Substitutions in a minibinder against a CopG family ribbon-helix-helix protein

The target was a CopG family ribbon-helix-helix protein from Microbacteriaceae.

Target sequence: MARTVRLSPEAESKLTELASLMGQSKNSVIEKAVLELDARTIRRERVRRAFDRVRDRDAELLDRLSQ

Starting binder sequence: SKSLRELYEDFKRLSQKEVKKFSKEDTIVLLSSMVELLLEKFSKLSKERRKKVINVLIVAMAPEEKRKIADEVLEKFGIPTSDSAEENAKEVLN

The two are predicted to dock like this:
């Protein structure tokens, strides 16, 4: 369950800065960053699905307007 | 089979339901991607008609509280915004 991660010097510097600024442990900051990244992935998929629905579901509308 | 008006009204209703749930940032991404798709799809229309049709569709996708976002996206692509969106829709659908 425990993990060891190795961060680049730049990432470690940012992590130290964020932990200090937020008054939180480095582990807490990492957890929040992972959850934020996961939320962005989900939002990106939701947007792509909405785009695909218009392209596919509304294709007849678009075709008739293109004439 | 559905009339052009019925297709448009379904598109508007269903799109607004989805877009209503999106953040501002996600709305910008979706609408910008849609404009790019529509520019290619309507590439054989006159430039004037292409811009008008795209305006109508993009505005239709945006619920009222996100109309400014839709206008911003359209302006980024050089597509005129209009205060008479309903009149534009009638012209486009006829």
């Amino acid at each position: 369950m425990a993990r060891t991660v190795r961060l680049s010097p730049e990432a470690e510097s940012k992590l130290t800065e964020l932990a200090s600024l937020m008054g939180q442990s480095k582990n807490s900051v990492i957890e929040k960053a992972v959850l934020e990244l996961d939320a962005r992935t989900i939002r990106r998929e939701r947007v792509r699905r909405a785009f695909d629905r218009v392209r596919d579901r509304d294709a007849e509308l678009l075709d008739r307007l293109s004439q | 089979s559905k009339s052009l008006r019925e297709l448009y009204e379904d598109f508007k209703r269903l799109s607004q339901k989805e877009v209503k749930k999106f953040s501002k940032e996600d709305t910008i991404v979706l609408l910008s991607s849609m404009v790019e798709l529509l520019l290619e799809k309507f590439s054989k229309l006159s430039k004037e008609r292409r811009k008008k049709v795209i305006n109508v569709l993009i505005v239709a996708m945006a619920p009222e509280e996100k109309r400014k976002i839709a206008d911003e996206v359209l302006e980024k692509f050089g597509i005129p915004t209009s205060d008479s969106a309903e009149e534009n829709a009638k012209e486009v659908l006829n």

All structures and outcomes here came from a computational model, so they are plausible predictions that no measurement has checked.

Round 1. Leu7→Ile + Asp26→Asn was predicted to bind more weakly than the starting design, which remained the baseline. In the binder's first helix, Ile7 kept target Glu60 and Leu61 but lost Arg64. In its second helix, neutral Asn26 gave up the salt bridge to target Arg43. Either loss could have been responsible.

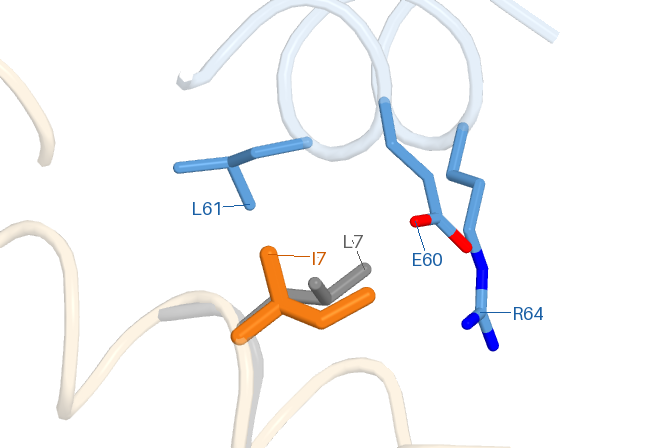
Leu7→Ile, with the old side chain in gray, the new one in orange, and target Glu60, Leu61 and Arg64 in blue. In every panel, a dashed line is a polar contact in that particular model; the description keeps to bonds found in a majority of the models.

Round 2. With Leu4→Lys + Glu18→Asp, predicted affinity fell sharply. Binder Leu4 had rested against target Arg64 and Leu65, and binder Glu18 had formed a salt bridge with target Arg53. The variant could not be placed reliably, so charge repulsion at Lys4 and the shorter reach of Asp18 were only possible explanations.

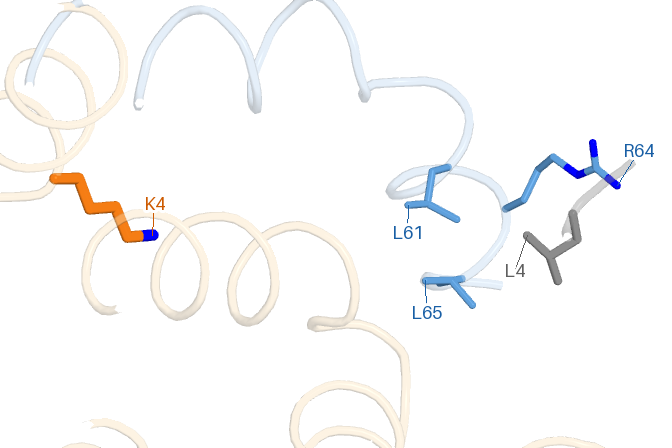
Leu4→Lys, overlaid on the earlier design's pose, with target Leu61, Arg64 and Leu65.

Round 3. Leu30→Phe + Ser33→Lys was expected to help, and became the baseline. Both second-helix positions kept their target partners: Val47, Ala50 and Phe51 for position 30, and Phe51 for position 33. Binder Glu18 also gained contact with target Ala50. The larger side chains probably covered this hydrophobic patch more fully, though their contributions could not be separated.

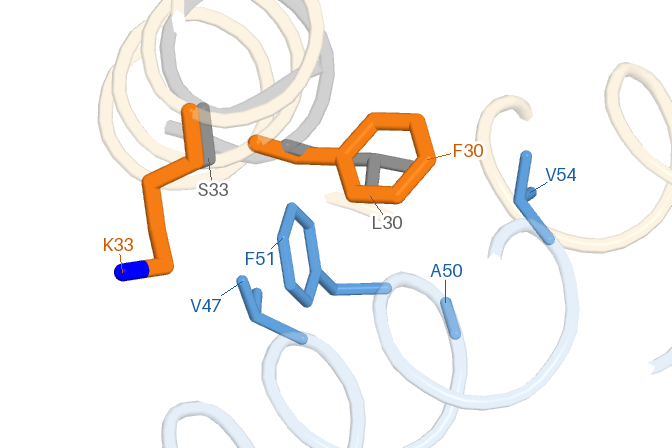
Leu30→Phe + Ser33→Lys, with target Val47, Ala50, Phe51 and Val54.

Round 4. Phe22→His + Leu57→Ile was expected to give a weaker binder. From a binder loop, Phe22 had touched target Arg46, Val47 and Ala50, whereas the smaller, more polar histidine only grazed Ala50. Binder Ile57 still met target Leu65, making the loop the likelier cause, although binder Leu37 also lost target Arg55.

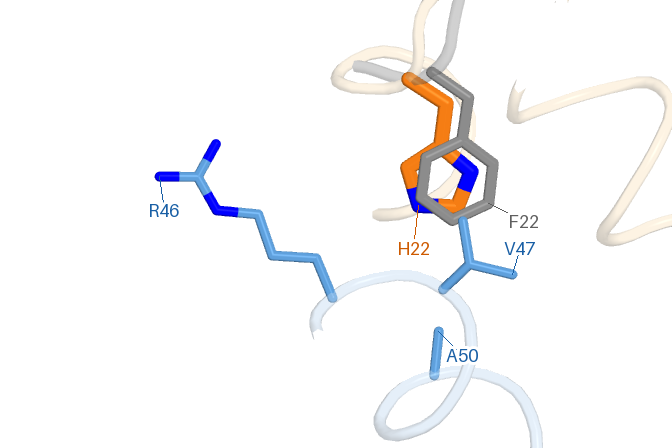
Phe22→His, with target Arg46, Val47 and Ala50.

Round 5. Lys33→Thr + Lys41→Ser lowered predicted affinity. Binder Thr33 stayed on target Phe51. Lys41, however, had lain against target Leu62 and formed a salt bridge with Asp63, and the short, neutral serine merely brushed target Ser66. Losing that charge pair plausibly mattered, and binder Leu37 again parted from target Arg55.

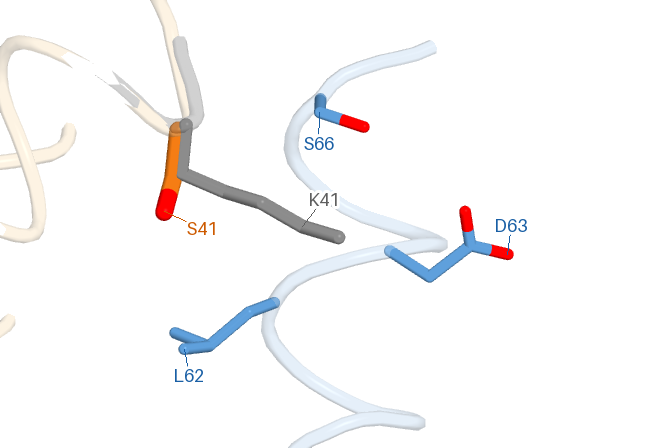
Lys41→Ser, with target Leu62, Asp63 and Ser66.

Round 6. Ser3→Phe + Phe22→Leu was predicted to bind much more weakly. Binder Leu22 retained only target Arg46, while Phe3 pressed against target Leu61, Arg64 and Leu65, where serine had made almost no contact. The pose shifted, and binder Lys2 and Leu4 both lost target Arg64. The added bulk may have displaced a better arrangement.

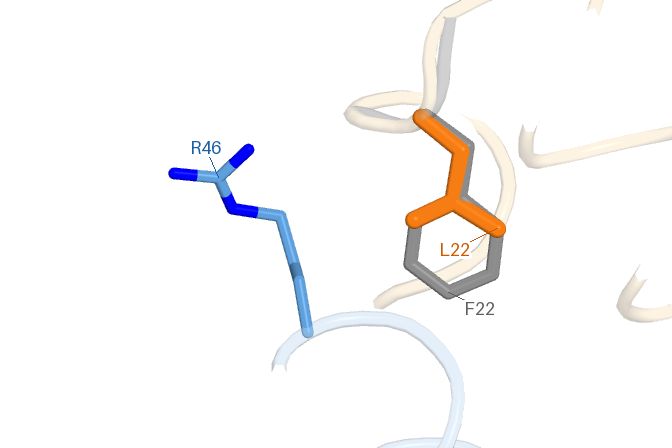
Phe22→Leu beside target Arg46, with the old binder overlaid on the new pose.

Round 7. Tyr8→Met + Phe30→Trp was expected to hurt. Contacts were actually added: binder Met8 met target Leu61, and Trp30 reached target Val54 and hydrogen-bonded to the Val47 backbone. Yet binder Phe11 lost target Val54 and binder Phe22 lost target Val47, suggesting that the larger ring crowded its neighbors.

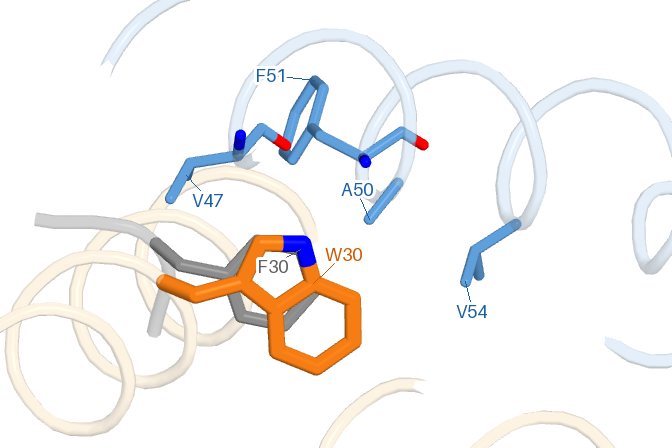
Phe30→Trp, with target Val47, Ala50, Phe51 and Val54.

Round 8. Predicted affinity fell with Leu7→Lys + Leu57→Gln. Binder Lys7 gained a salt bridge to target Glu60 but lost Arg64. In the binder's third helix, Gln57 still touched target Leu65, now setting a polar amide by a hydrophobic side chain. The new charge pair apparently did not repay these costs.

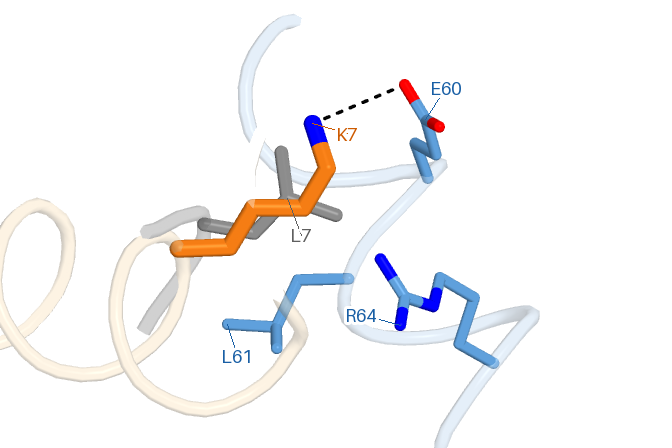
Leu7→Lys, with target Glu60, Leu61 and Arg64.

Round 9. Leu4→Glu + Val92→Leu left predicted affinity about the same and was not kept. Binder Glu4 stayed against target Arg64, a compatible charge, but lost Leu65. Meanwhile Leu92, in the binder's fifth helix, made fuller contact with that same leucine than valine had. The two effects may have cancelled.

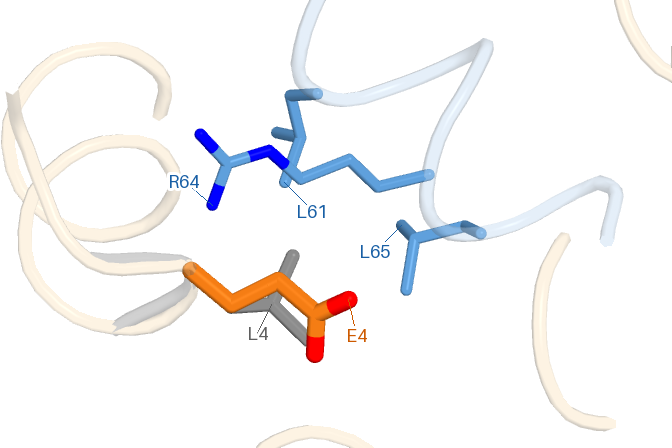
Leu4→Glu, with target Leu61, Arg64 and Leu65.

Round 10. Asp26→Glu + Leu37→Phe was predicted to bind more tightly and became the baseline. The longer Glu26 lay against target Arg43 and Val47, moving its salt bridge from Arg43 to Arg46. Phe37 kept target Phe51 and Arg55 and added Leu62. Extra reach at either position may have helped. Elsewhere, binder Ser15 gained a hydrogen bond to target Arg57 and binder Met61 met target Val54, though binder Phe22 lost target Val47.

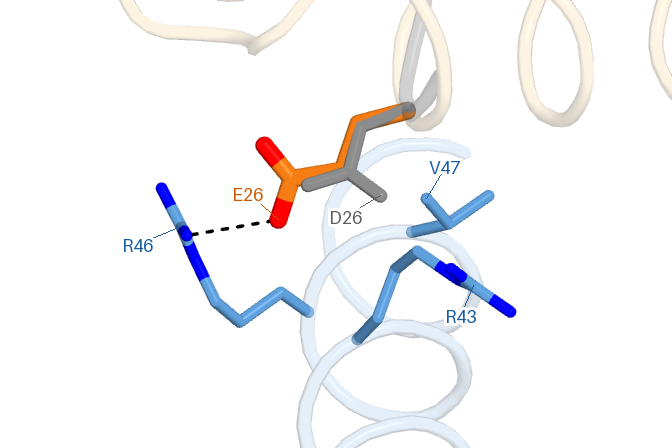
Asp26→Glu beside target Arg43, Arg46 and Val47, with the old binder overlaid on the new pose.

Round 11. Glu26→Trp + Phe37→Gly was expected to be a weaker binder. Trp26 touched target Arg43 and Arg46 but had no charge for a salt bridge. Gly37, lacking a side chain, kept only a trace of contact with target Phe51, and binder Met61 lost target Val54. The missing charge and missing hydrophobic cover were both plausible causes.

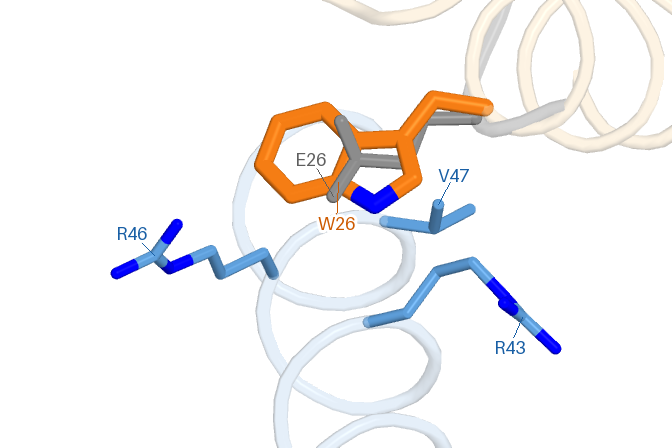
Glu26→Trp, with target Arg43, Arg46 and Val47.

Round 12. For Phe11→Ile + Leu38→Pro, the prediction was weaker binding. Binder Ile11 held target Asp58 and Leu61 but no longer reached Val54, and Pro38 gave up target Leu62. Proline may also have distorted the binder's second helix, since it cannot donate a backbone hydrogen bond. A new contact between binder Val29 and target Val47 apparently did not compensate.

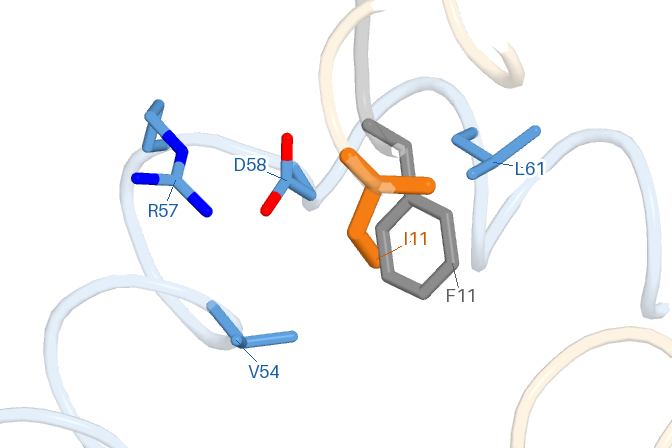
Phe11→Ile, with target Val54, Arg57, Asp58 and Leu61.

Round 13. Phe11→His + Lys41→Asn made little difference to predicted affinity, and the baseline stood. Binder His11 lost target Val54 but kept Leu61 and hydrogen-bonded to Asp58. That bond may have offset the losses, which included the salt bridge from binder position 41 to target Asp63.

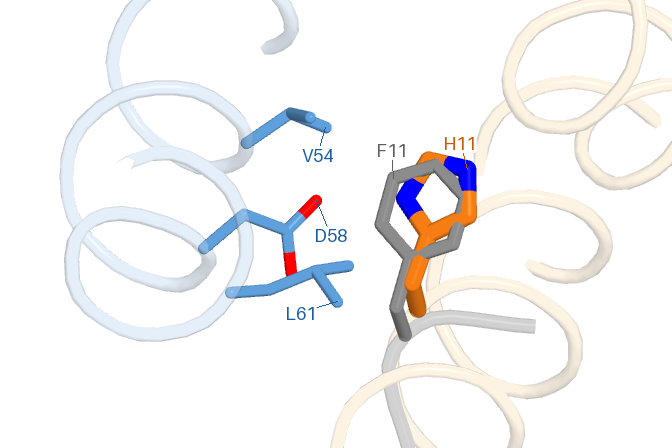
Phe11→His, with target Val54, Asp58 and Leu61.

Round 14. Leu7→Asp + Val53→Met was expected neither to help nor to hurt, and was set aside. Binder Asp7 kept target Leu61 and traded contact with Glu60 for a salt bridge to Arg64, while Met53 stayed on target Leu65. A new backbone hydrogen bond between binder Lys21 and target Arg46 may have helped balance reduced packing around target Val54 and Leu62.

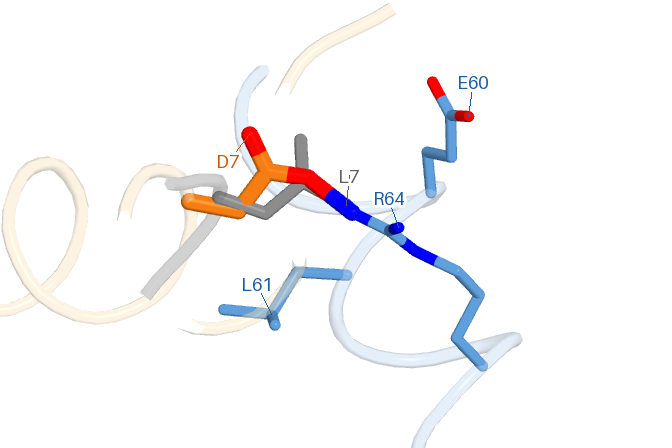
Leu7→Asp, with target Glu60, Leu61 and Arg64.

Round 15. Leu7→Arg + Met34→Leu was predicted to bind about as tightly as the baseline, which stayed in place. Binder Leu34 preserved contact with target Phe51 and Val54. Arg7 kept target Glu60 and Leu61 but sat near the like-charged Arg64, and binder Phe37 and Met61 lost target Leu62 and Val54, respectively. The contacts did not explain why this cost so little.

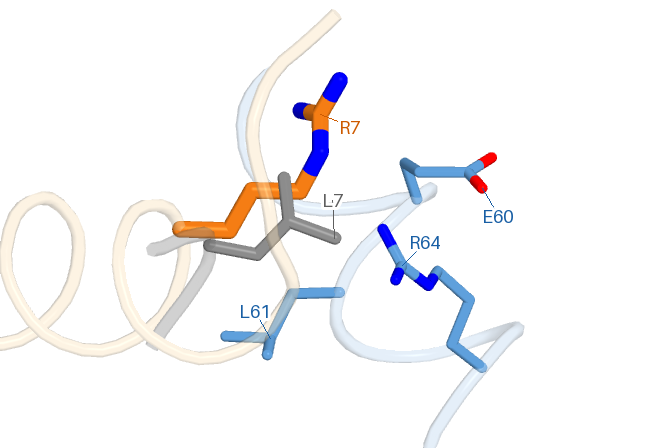
Leu7→Arg, with target Glu60, Leu61 and Arg64.

Round 16. Predicted affinity dropped steeply with Ser3→Tyr + Met61→Ile. Like phenylalanine in round 6, Tyr3 lay across target Leu61, Arg64 and Leu65, and binder Lys2 and Leu4 again lost target Arg64. Binder Ile61 scarcely reached target Val54. The repeated pattern pointed to an aromatic ring at position 3 as disruptive, though neither round tested it alone.

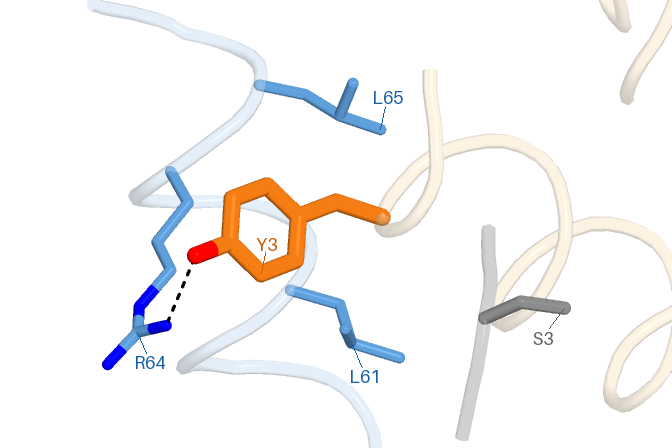
Ser3→Tyr beside target Leu61, Arg64 and Leu65, with the old binder overlaid on the new pose.

Round 17. With Val29→Met + Val53→Thr, predicted affinity rose, and both substitutions were kept. Binder Val29 had only skimmed target Val47, whereas the longer, flexible methionine settled against both Val47 and Arg44. Binder Thr53 touched target Leu65 as valine had. The extended contact at position 29 was the likelier source of the gain, but it was not isolated.

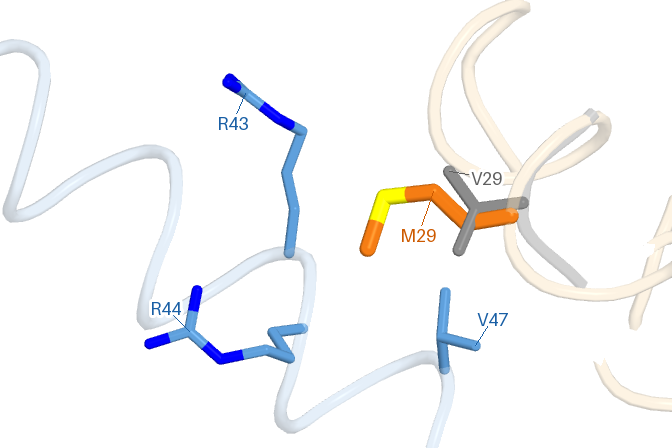
Val29→Met, with target Arg43, Arg44 and Val47.

The round 17 design was the best overall and was predicted to bind far more tightly than the start, with a confidently modelled interface. It carried Asp26→Glu + Val29→Met + Leu30→Phe + Ser33→Lys + Leu37→Phe + Val53→Thr.

Final binder sequence: SKSLRELYEDFKRLSQKEVKKFSKEETIMFLSKMVEFLLEKFSKLSKERRKKTINVLIVAMAPEEKRKIADEVLEKFGIPTSDSAEENAKEVLN

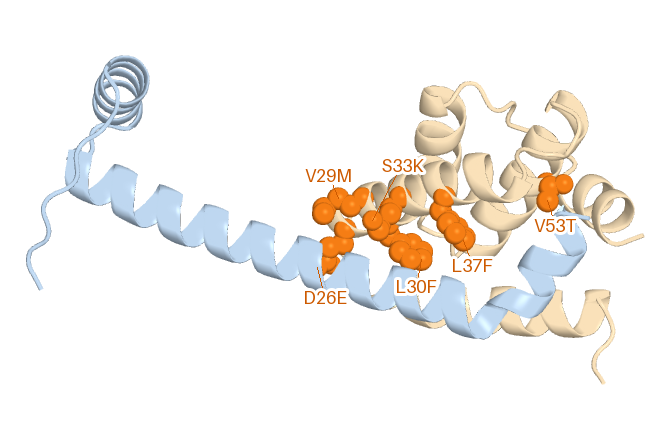
The final complex, with the target in pale blue, the binder in pale orange, and side chains that differ from the start as orange spheres.

The predictions favored broad hydrophobic cover of the target's helical face along Val47, Ala50, Phe51, Val54, Leu61, Leu62 and Leu65. The binder's second helix supplied much of it, with phenylalanines at 30, 37 and 42 and aliphatic side chains at 29, 34 and 38, supported by Lys33. Binder Leu4, Phe11, Phe22, Leu57 and Met61 extended that surface. Around it, the favored design matched charges, pairing binder glutamates 18, 25 and 26 with target Arg53, Arg43 and Arg46, and binder Lys41 with target Asp63. Within the pairs tested, binder position 7 tolerated aspartate or arginine, position 11 histidine, and position 41 asparagine.

Because substitutions always came in pairs, the things to avoid were inferences. On the binder, the predictions argued most strongly against an aromatic ring at 3, and against lysine at 4 combined with a shortened acid at 18. They also disfavored replacing Phe22, removing the negative charge at 26, enlarging 30 to tryptophan, and putting glycine or proline into the second helix.